# Nanobody substitutions against a DUF5615 domain-containing protein

The target was a DUF5615 domain-containing protein from Alphaproteobacteria.

Target sequence: MKFIIDSQLPPALAVRLTAMGHASWHIGELAALDAPDAAICALAAQRGCAIISKDADFLRLTMSHGVPLLWLRVGNCSNASLLDIVCGRMAVVVATFEGGERIVELR

Starting nanobody (both chains numbered sequentially, with no antibody scheme): QVQLVESGGGLVQAGGSLRLSCAASGFTVRDYVMAWYRQAPGKEREWVAAIPPGGGRTKYADSVKGRFTISRDNAKNTVYLQMNSLKPEDTAVYYCYVLKQTEYWGQGTQVTVSA

Every structure and outcome here was computed with a prediction model, not measured.

## 1. Pro52 to Arg, Arg57 to Lys

Neither of these nanobody CDR2 residues had a steady contact with the target. In terms of predicted binding, the design was a step backward from the starting nanobody, which remained the parent.

Arg52 lay against target Ala95 and formed a salt bridge with target Glu98, while Lys57 made no lasting contact. Nanobody Lys59 lost its own bridge to Glu98, so one ion pair may simply have replaced another. That alone did not explain the drop.

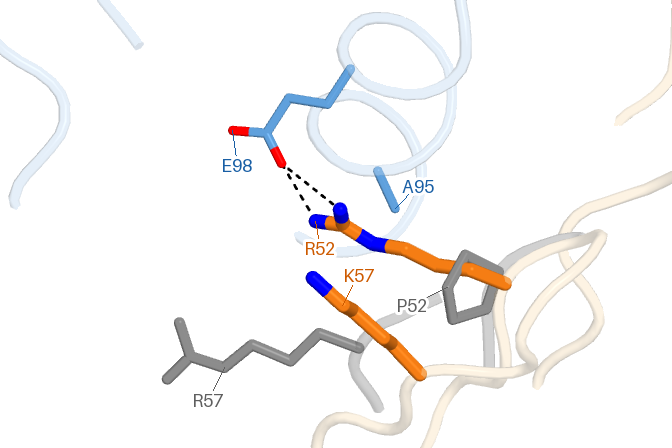
Pro52 to Arg and Arg57 to Lys near target Ala95 and Glu98, with old side chains gray, new ones orange and target residues blue. These views use one predicted model apiece and draw its polar contacts as dashes; the text follows the consensus of the predictions, so the two can differ.

## 2. Pro52 to Arg, Gln101 to Arg, Thr102 to Arg

Pro52 had no steady partner. In CDR3, Gln101 grazed target Glu105 and Arg107, and Thr102 grazed Arg107. The model expected binding to rise, and this design became the parent.

Arg52 again took over target Glu98 from Lys59. Arg101 gained a salt bridge and a backbone-to-backbone hydrogen bond with target Glu105, and Arg102 rested on that glutamate too, though near the like-charged Arg107. Anchoring CDR3 to this target strand plausibly helped, but no substitution was tested alone.

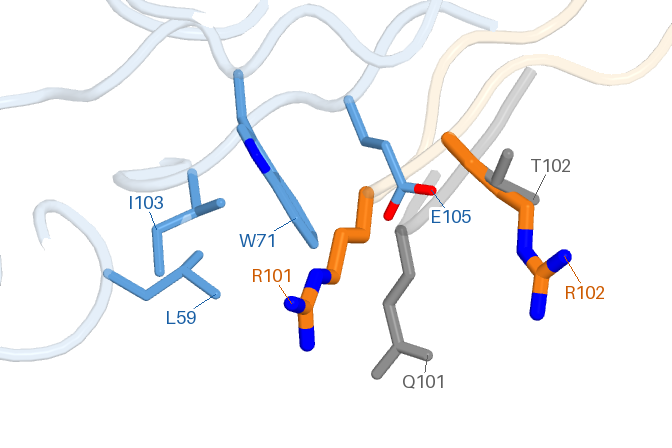
Gln101 to Arg and Thr102 to Arg near target Ile103 and Glu105, with the old nanobody laid onto the new pose.

## 3. Val33 to Ile, Ala50 to Ile

Val33 in CDR1 sat against the target's helical Val92, Ala95 and Thr96, while Ala50 in CDR2 only brushed Val92. My read on the prediction: probably a large loss in affinity, so the parent stayed.

The model could not place this design reliably. Two enlarged, beta-branched side chains may have crowded the same stretch of helix, though either could have been responsible.

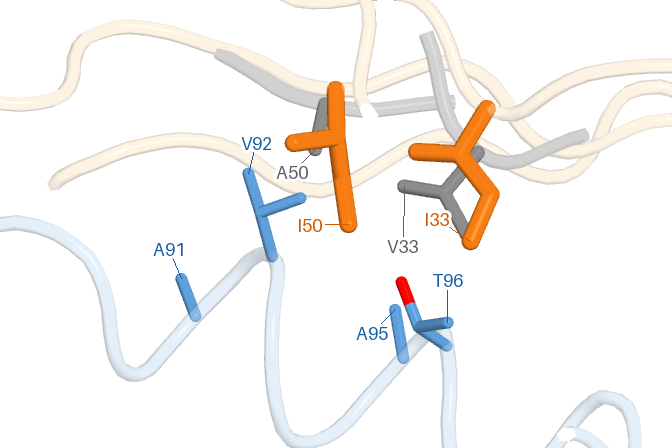
Val33 to Ile and Ala50 to Ile beside target Ala91, Val92, Ala95 and Thr96.

## 4. Arg52 to Asn, Arg102 to Lys

Arg52 contacted target Ala95 and paired with Glu98, while Arg102 lay on target Glu105 near Arg107. For predicted binding, this was a big step backward, and it was dropped.

Asn52 hardly reached Ala95, Lys102 only skimmed Glu105, and nanobody Arg101 lost its salt bridge. Short, neutral asparagine could not replace the ion pair with Glu98, which I suspect mattered more than the conservative lysine substitution.

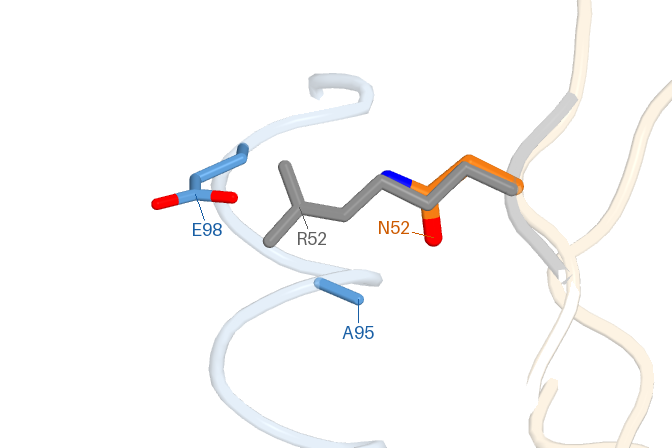
Arg52 to Asn next to target Ala95 and Glu98.

## 5. Asp31 to Ser, Gly56 to Thr

Asp31 in CDR1 and Gly56 in CDR2 both lacked steady target contacts. The model expected binding to hold, and the parent was kept.

Neither new residue engaged the target, which probably explained the tolerance. Nanobody Val33 lost contact with target Thr96, and Arg101 lost its bridge to target Glu105, suggesting that neither interaction was essential.

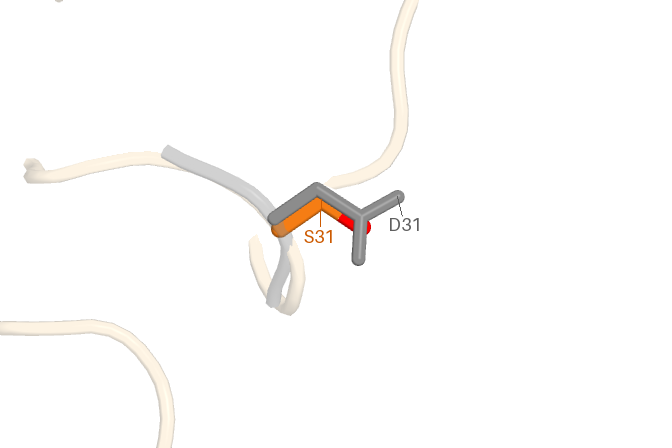
Asp31 to Ser, with no target residue close enough to draw.

## 6. Arg101 to Tyr, Glu103 to Trp

Arg101 held target Glu105 through both backbone and side chain. Glu103, also in CDR3, formed a salt bridge with target Arg89 and touched Leu106. I read the prediction as a probable large loss in affinity, and the parent stood.

No dependable pose emerged. Two complementary charges had given way to bulky aromatics, so lost ion pairs, crowding or both could have been the cause.

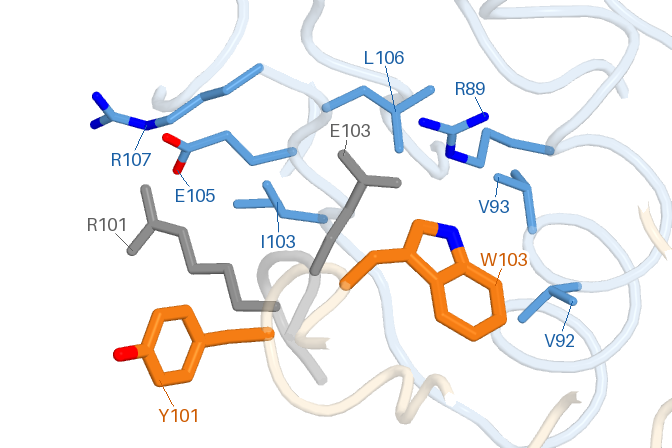
Arg101 to Tyr and Glu103 to Trp, laid onto the parent's pose near target Arg89, Glu105 and Leu106.

## 7. Tyr97 to Ser, Glu103 to Lys

Tyr97 in CDR3 leaned on target Arg89 and Val92, and Glu103 paired with that same arginine. In terms of modelled binding, the design fell far behind the parent and was set aside.

Its placement was too uncertain to read contacts. Serine removed a broad packing surface, and lysine presumably put a positive charge where target Arg89 would repel it.

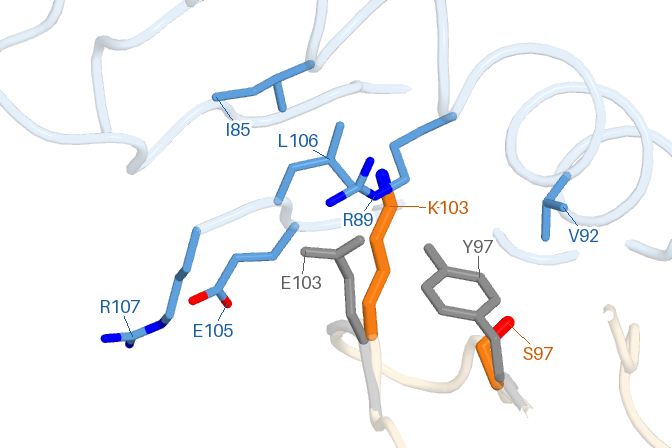
Tyr97 to Ser and Glu103 to Lys, laid onto the parent's pose near target Arg89 and Val92.

## 8. Tyr97 to Phe, Glu103 to Asp

Tyr97 again started against target Arg89 and Val92, and Glu103 against Arg89 and Leu106. The model expected binding to fall sharply, leaving the parent in place.

Although ring and charge were both preserved, no convincing complex formed in the model. The tyrosine hydroxyl may have mattered, or aspartate may have been one carbon too short to pair well with Arg89.

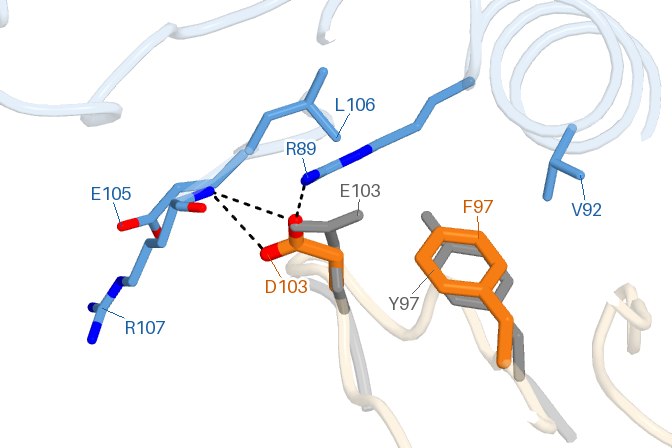
Tyr97 to Phe and Glu103 to Asp around target Arg89, Val92 and Leu106.

## 9. Pro53 to Ala, Lys100 to Arg

Pro53 in CDR2 had no regular partner, and Lys100 in CDR3 just brushed target Thr96 and Val104. My read on the prediction: probably no real difference in affinity, so the parent carried on.

Ala53 stayed out of contact and Arg100 kept the same glancing touches. Both positions seemed too peripheral for these substitutions to count.

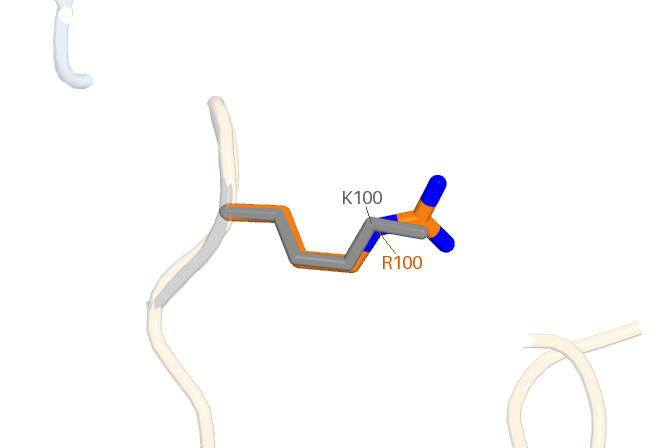
Lys100 to Arg, with no target residue near enough to be shown.

## 10. Val33 to Thr, Leu99 to Ile, Arg101 to Val

Val33 contacted target Val92, Ala95 and Thr96. Leu99 in CDR3 covered target Val92, Val93, Thr96 and Val104, and Arg101 gripped target Glu105. For predicted binding, this was a major step backward, and none of it was kept.

The model settled on no trustworthy pose. Threonine brought a hydroxyl to a mostly nonpolar patch, and valine removed the charge facing Glu105. Either seemed a likelier cause than the isoleucine, which stayed hydrophobic.

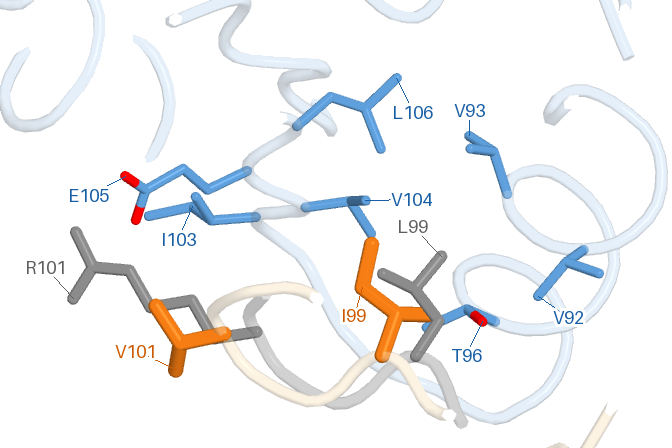
Leu99 to Ile and Arg101 to Val beside target Val92, Val93, Thr96, Val104 and Glu105.

## 11. Asp31 to Ser, Ala50 to Leu

Asp31 had no steady contact, and Ala50 scarcely reached target Val92. The model expected binding to rise substantially, and this became the new parent.

Leu50 spread across target Ala91, Val92 and Ala95, while Ser31 stayed clear. Since Ser31 had also appeared in the neutral design 5, leucine was the likely source of the gain, filling space that alanine left open. Design 3 had differed in using beta-branched isoleucine here and in enlarging Val33 too.

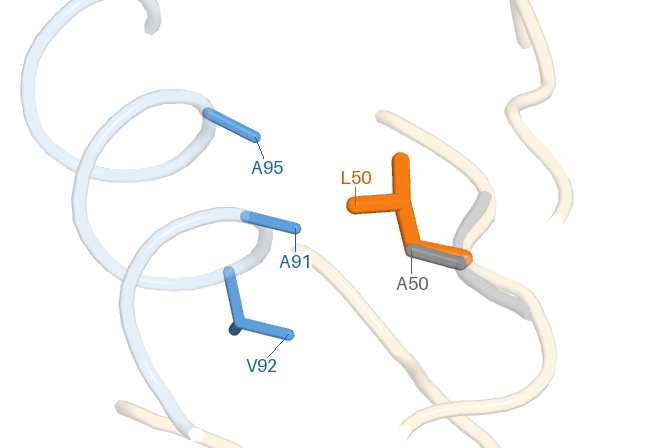
Ala50 to Leu facing target Ala91, Val92 and Ala95.

## 12. Tyr97 to Arg, Arg101 to Lys

Tyr97 rested on target Arg89 and Val92. Arg101 lay on target Ile103 and kept both its bonds to Glu105. I took the prediction as a probable steep loss in affinity, and the parent was retained.

The pose became unreliable. Arg97 would have brought like charge up to target Arg89, a plausible cause, although lysine may also have been a poor stand-in for Arg101.

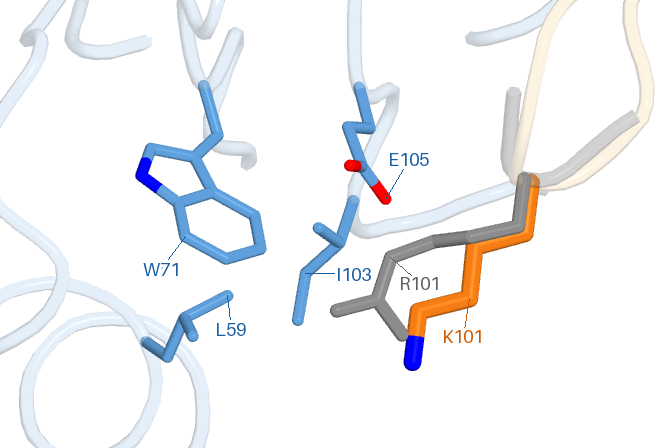
Arg101 to Lys near target Leu59, Trp71, Ile103 and Glu105.

## 13. Val33 to Trp, Glu103 to Ile

Val33 touched target Val92 and Ala95, while Glu103 paired with target Arg89 and contacted Leu106. In terms of predicted binding, the design was far worse than the parent and went no further.

The model could not dock it with any certainty. Tryptophan was probably too large for valine's spot on the helix, and isoleucine offered Arg89 no countercharge.

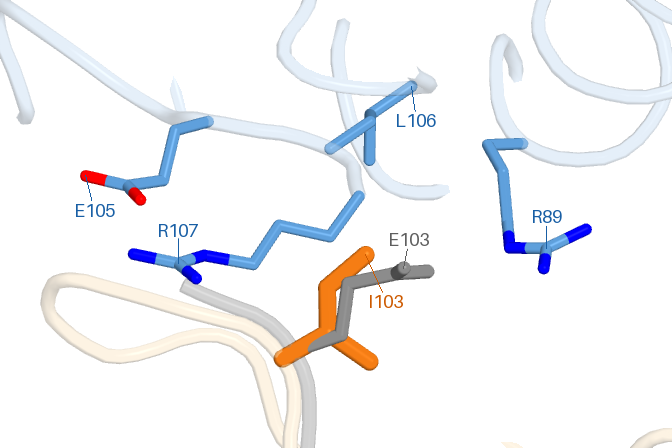
Glu103 to Ile, laid onto the parent's pose near target Arg89 and Leu106.

## 14. Leu99 to Ile, Arg102 to Lys

Leu99 covered target Val92, Val93, Thr96 and Val104, and Arg102 sat near the like-charged target Arg107. The model expected binding to rise, making this the parent.

Ile99 kept the same partners, while Lys102 lay on target Glu105 without the close approach to Arg107. Less repulsion or a snugger hydrophobic fit could explain the gain. Both substitutions had appeared in losing designs (10 and 4), suggesting that their companions, or the earlier parent, had been the trouble.

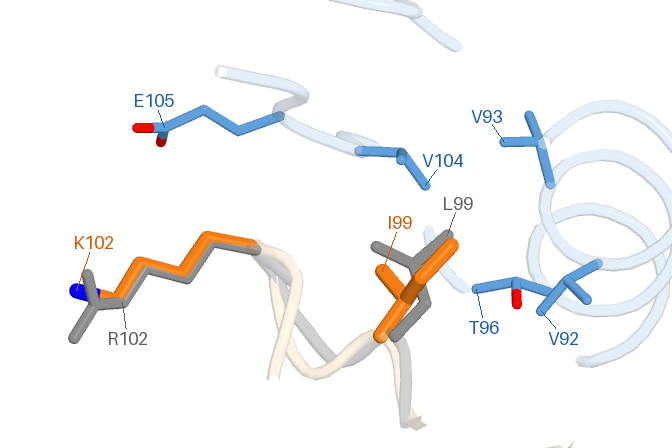
Leu99 to Ile and Arg102 to Lys beside target Val92, Val93, Thr96, Val104 and Glu105.

## 15. Tyr32 to Arg, Leu50 to Glu, Arg52 to Phe

Tyr32 in CDR1 grazed target Glu101, Leu50 covered target Ala91, Val92 and Ala95, and Arg52 paired with target Glu98. My read on the prediction: probably a large loss in affinity, with the parent unchanged.

Arg32 gained a salt bridge to Glu101, but Glu50 barely met the hydrophobic patch, and Phe52 touched Ala95 without pairing with Glu98. The new bridge apparently could not offset those losses.

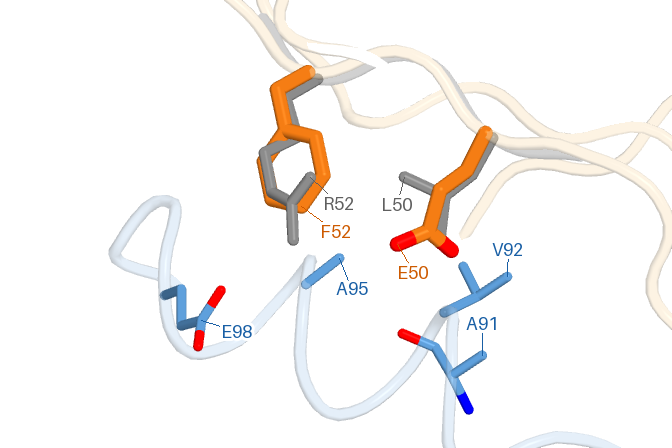
Leu50 to Glu and Arg52 to Phe near target Ala91, Val92, Ala95 and Glu98.

## 16. Tyr97 to Gln, Lys102 to Tyr, Glu103 to Gln

Tyr97 contacted target Arg89 and Val92, Lys102 lay on target Glu105, and Glu103 bridged to Arg89. For modelled binding, this was a long step backward, and the parent stayed.

Gln97 only skimmed Val92, Tyr102 shifted to target Arg107, and Gln103 offered Arg89 a hydrogen bond in place of a salt bridge. Framework Tyr37 also lost its hydrogen bond to the backbone of target Gly88. A weaker hold around Arg89 probably outweighed some new framework packing.

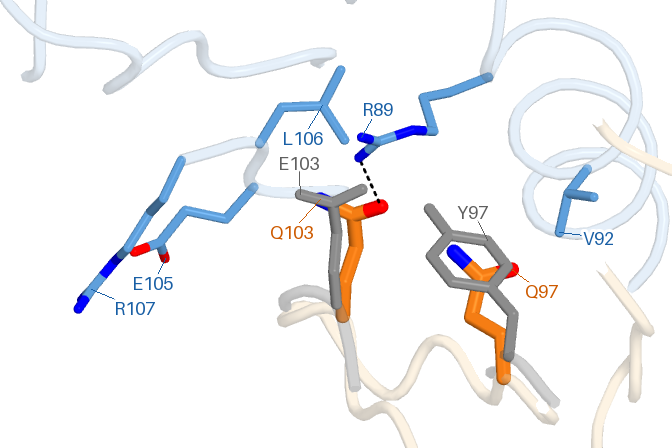
Tyr97 to Gln and Glu103 to Gln around target Arg89, Val92 and Leu106.

## What the predictions favored

Design 14 was the best overall, with a confidently modelled interface and far better predicted binding than the start. It carried Ser31, Leu50, Arg52, Ile99, Arg101 and Lys102.

Final sequence: QVQLVESGGGLVQAGGSLRLSCAASGFTVRSYVMAWYRQAPGKEREWVALIRPGGGRTKYADSVKGRFTISRDNAKNTVYLQMNSLKPEDTAVYYCYVIKRKEYWGQGTQVTVSA

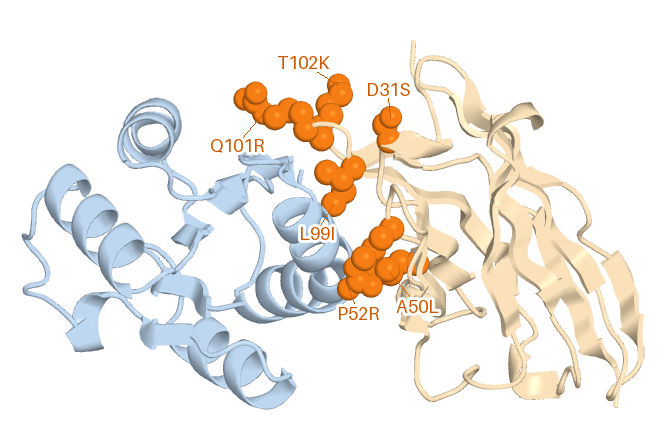
The final complex, with the target pale blue, the nanobody pale orange and side chains that differ from the start as orange spheres.

The predictions favored well-fitted hydrophobic side chains on the target helix from Ala91 to Thr96: nanobody Val33, Leu50 and Ile99, supported by framework Tyr37 and Trp47. Leu50 had the clearest case as an individual gain.

Around that patch, they favored complementary charges: nanobody Arg52 for target Glu98, Arg101 and Lys102 near target Glu105, and Glu103 for target Arg89. Nanobody Tyr97 and Trp105 also packed against Arg89, and Arg101 added a backbone hydrogen bond to the target strand.

Every design that replaced nanobody Val33, Tyr97, Arg101 or Glu103 fared far worse in the model, even with conservative choices, though always alongside other substitutions. The predictions therefore argued for keeping those residues, and for avoiding charge or excess bulk on the hydrophobic patch, positive charge facing target Arg89, and the loss of a partner for target Glu98.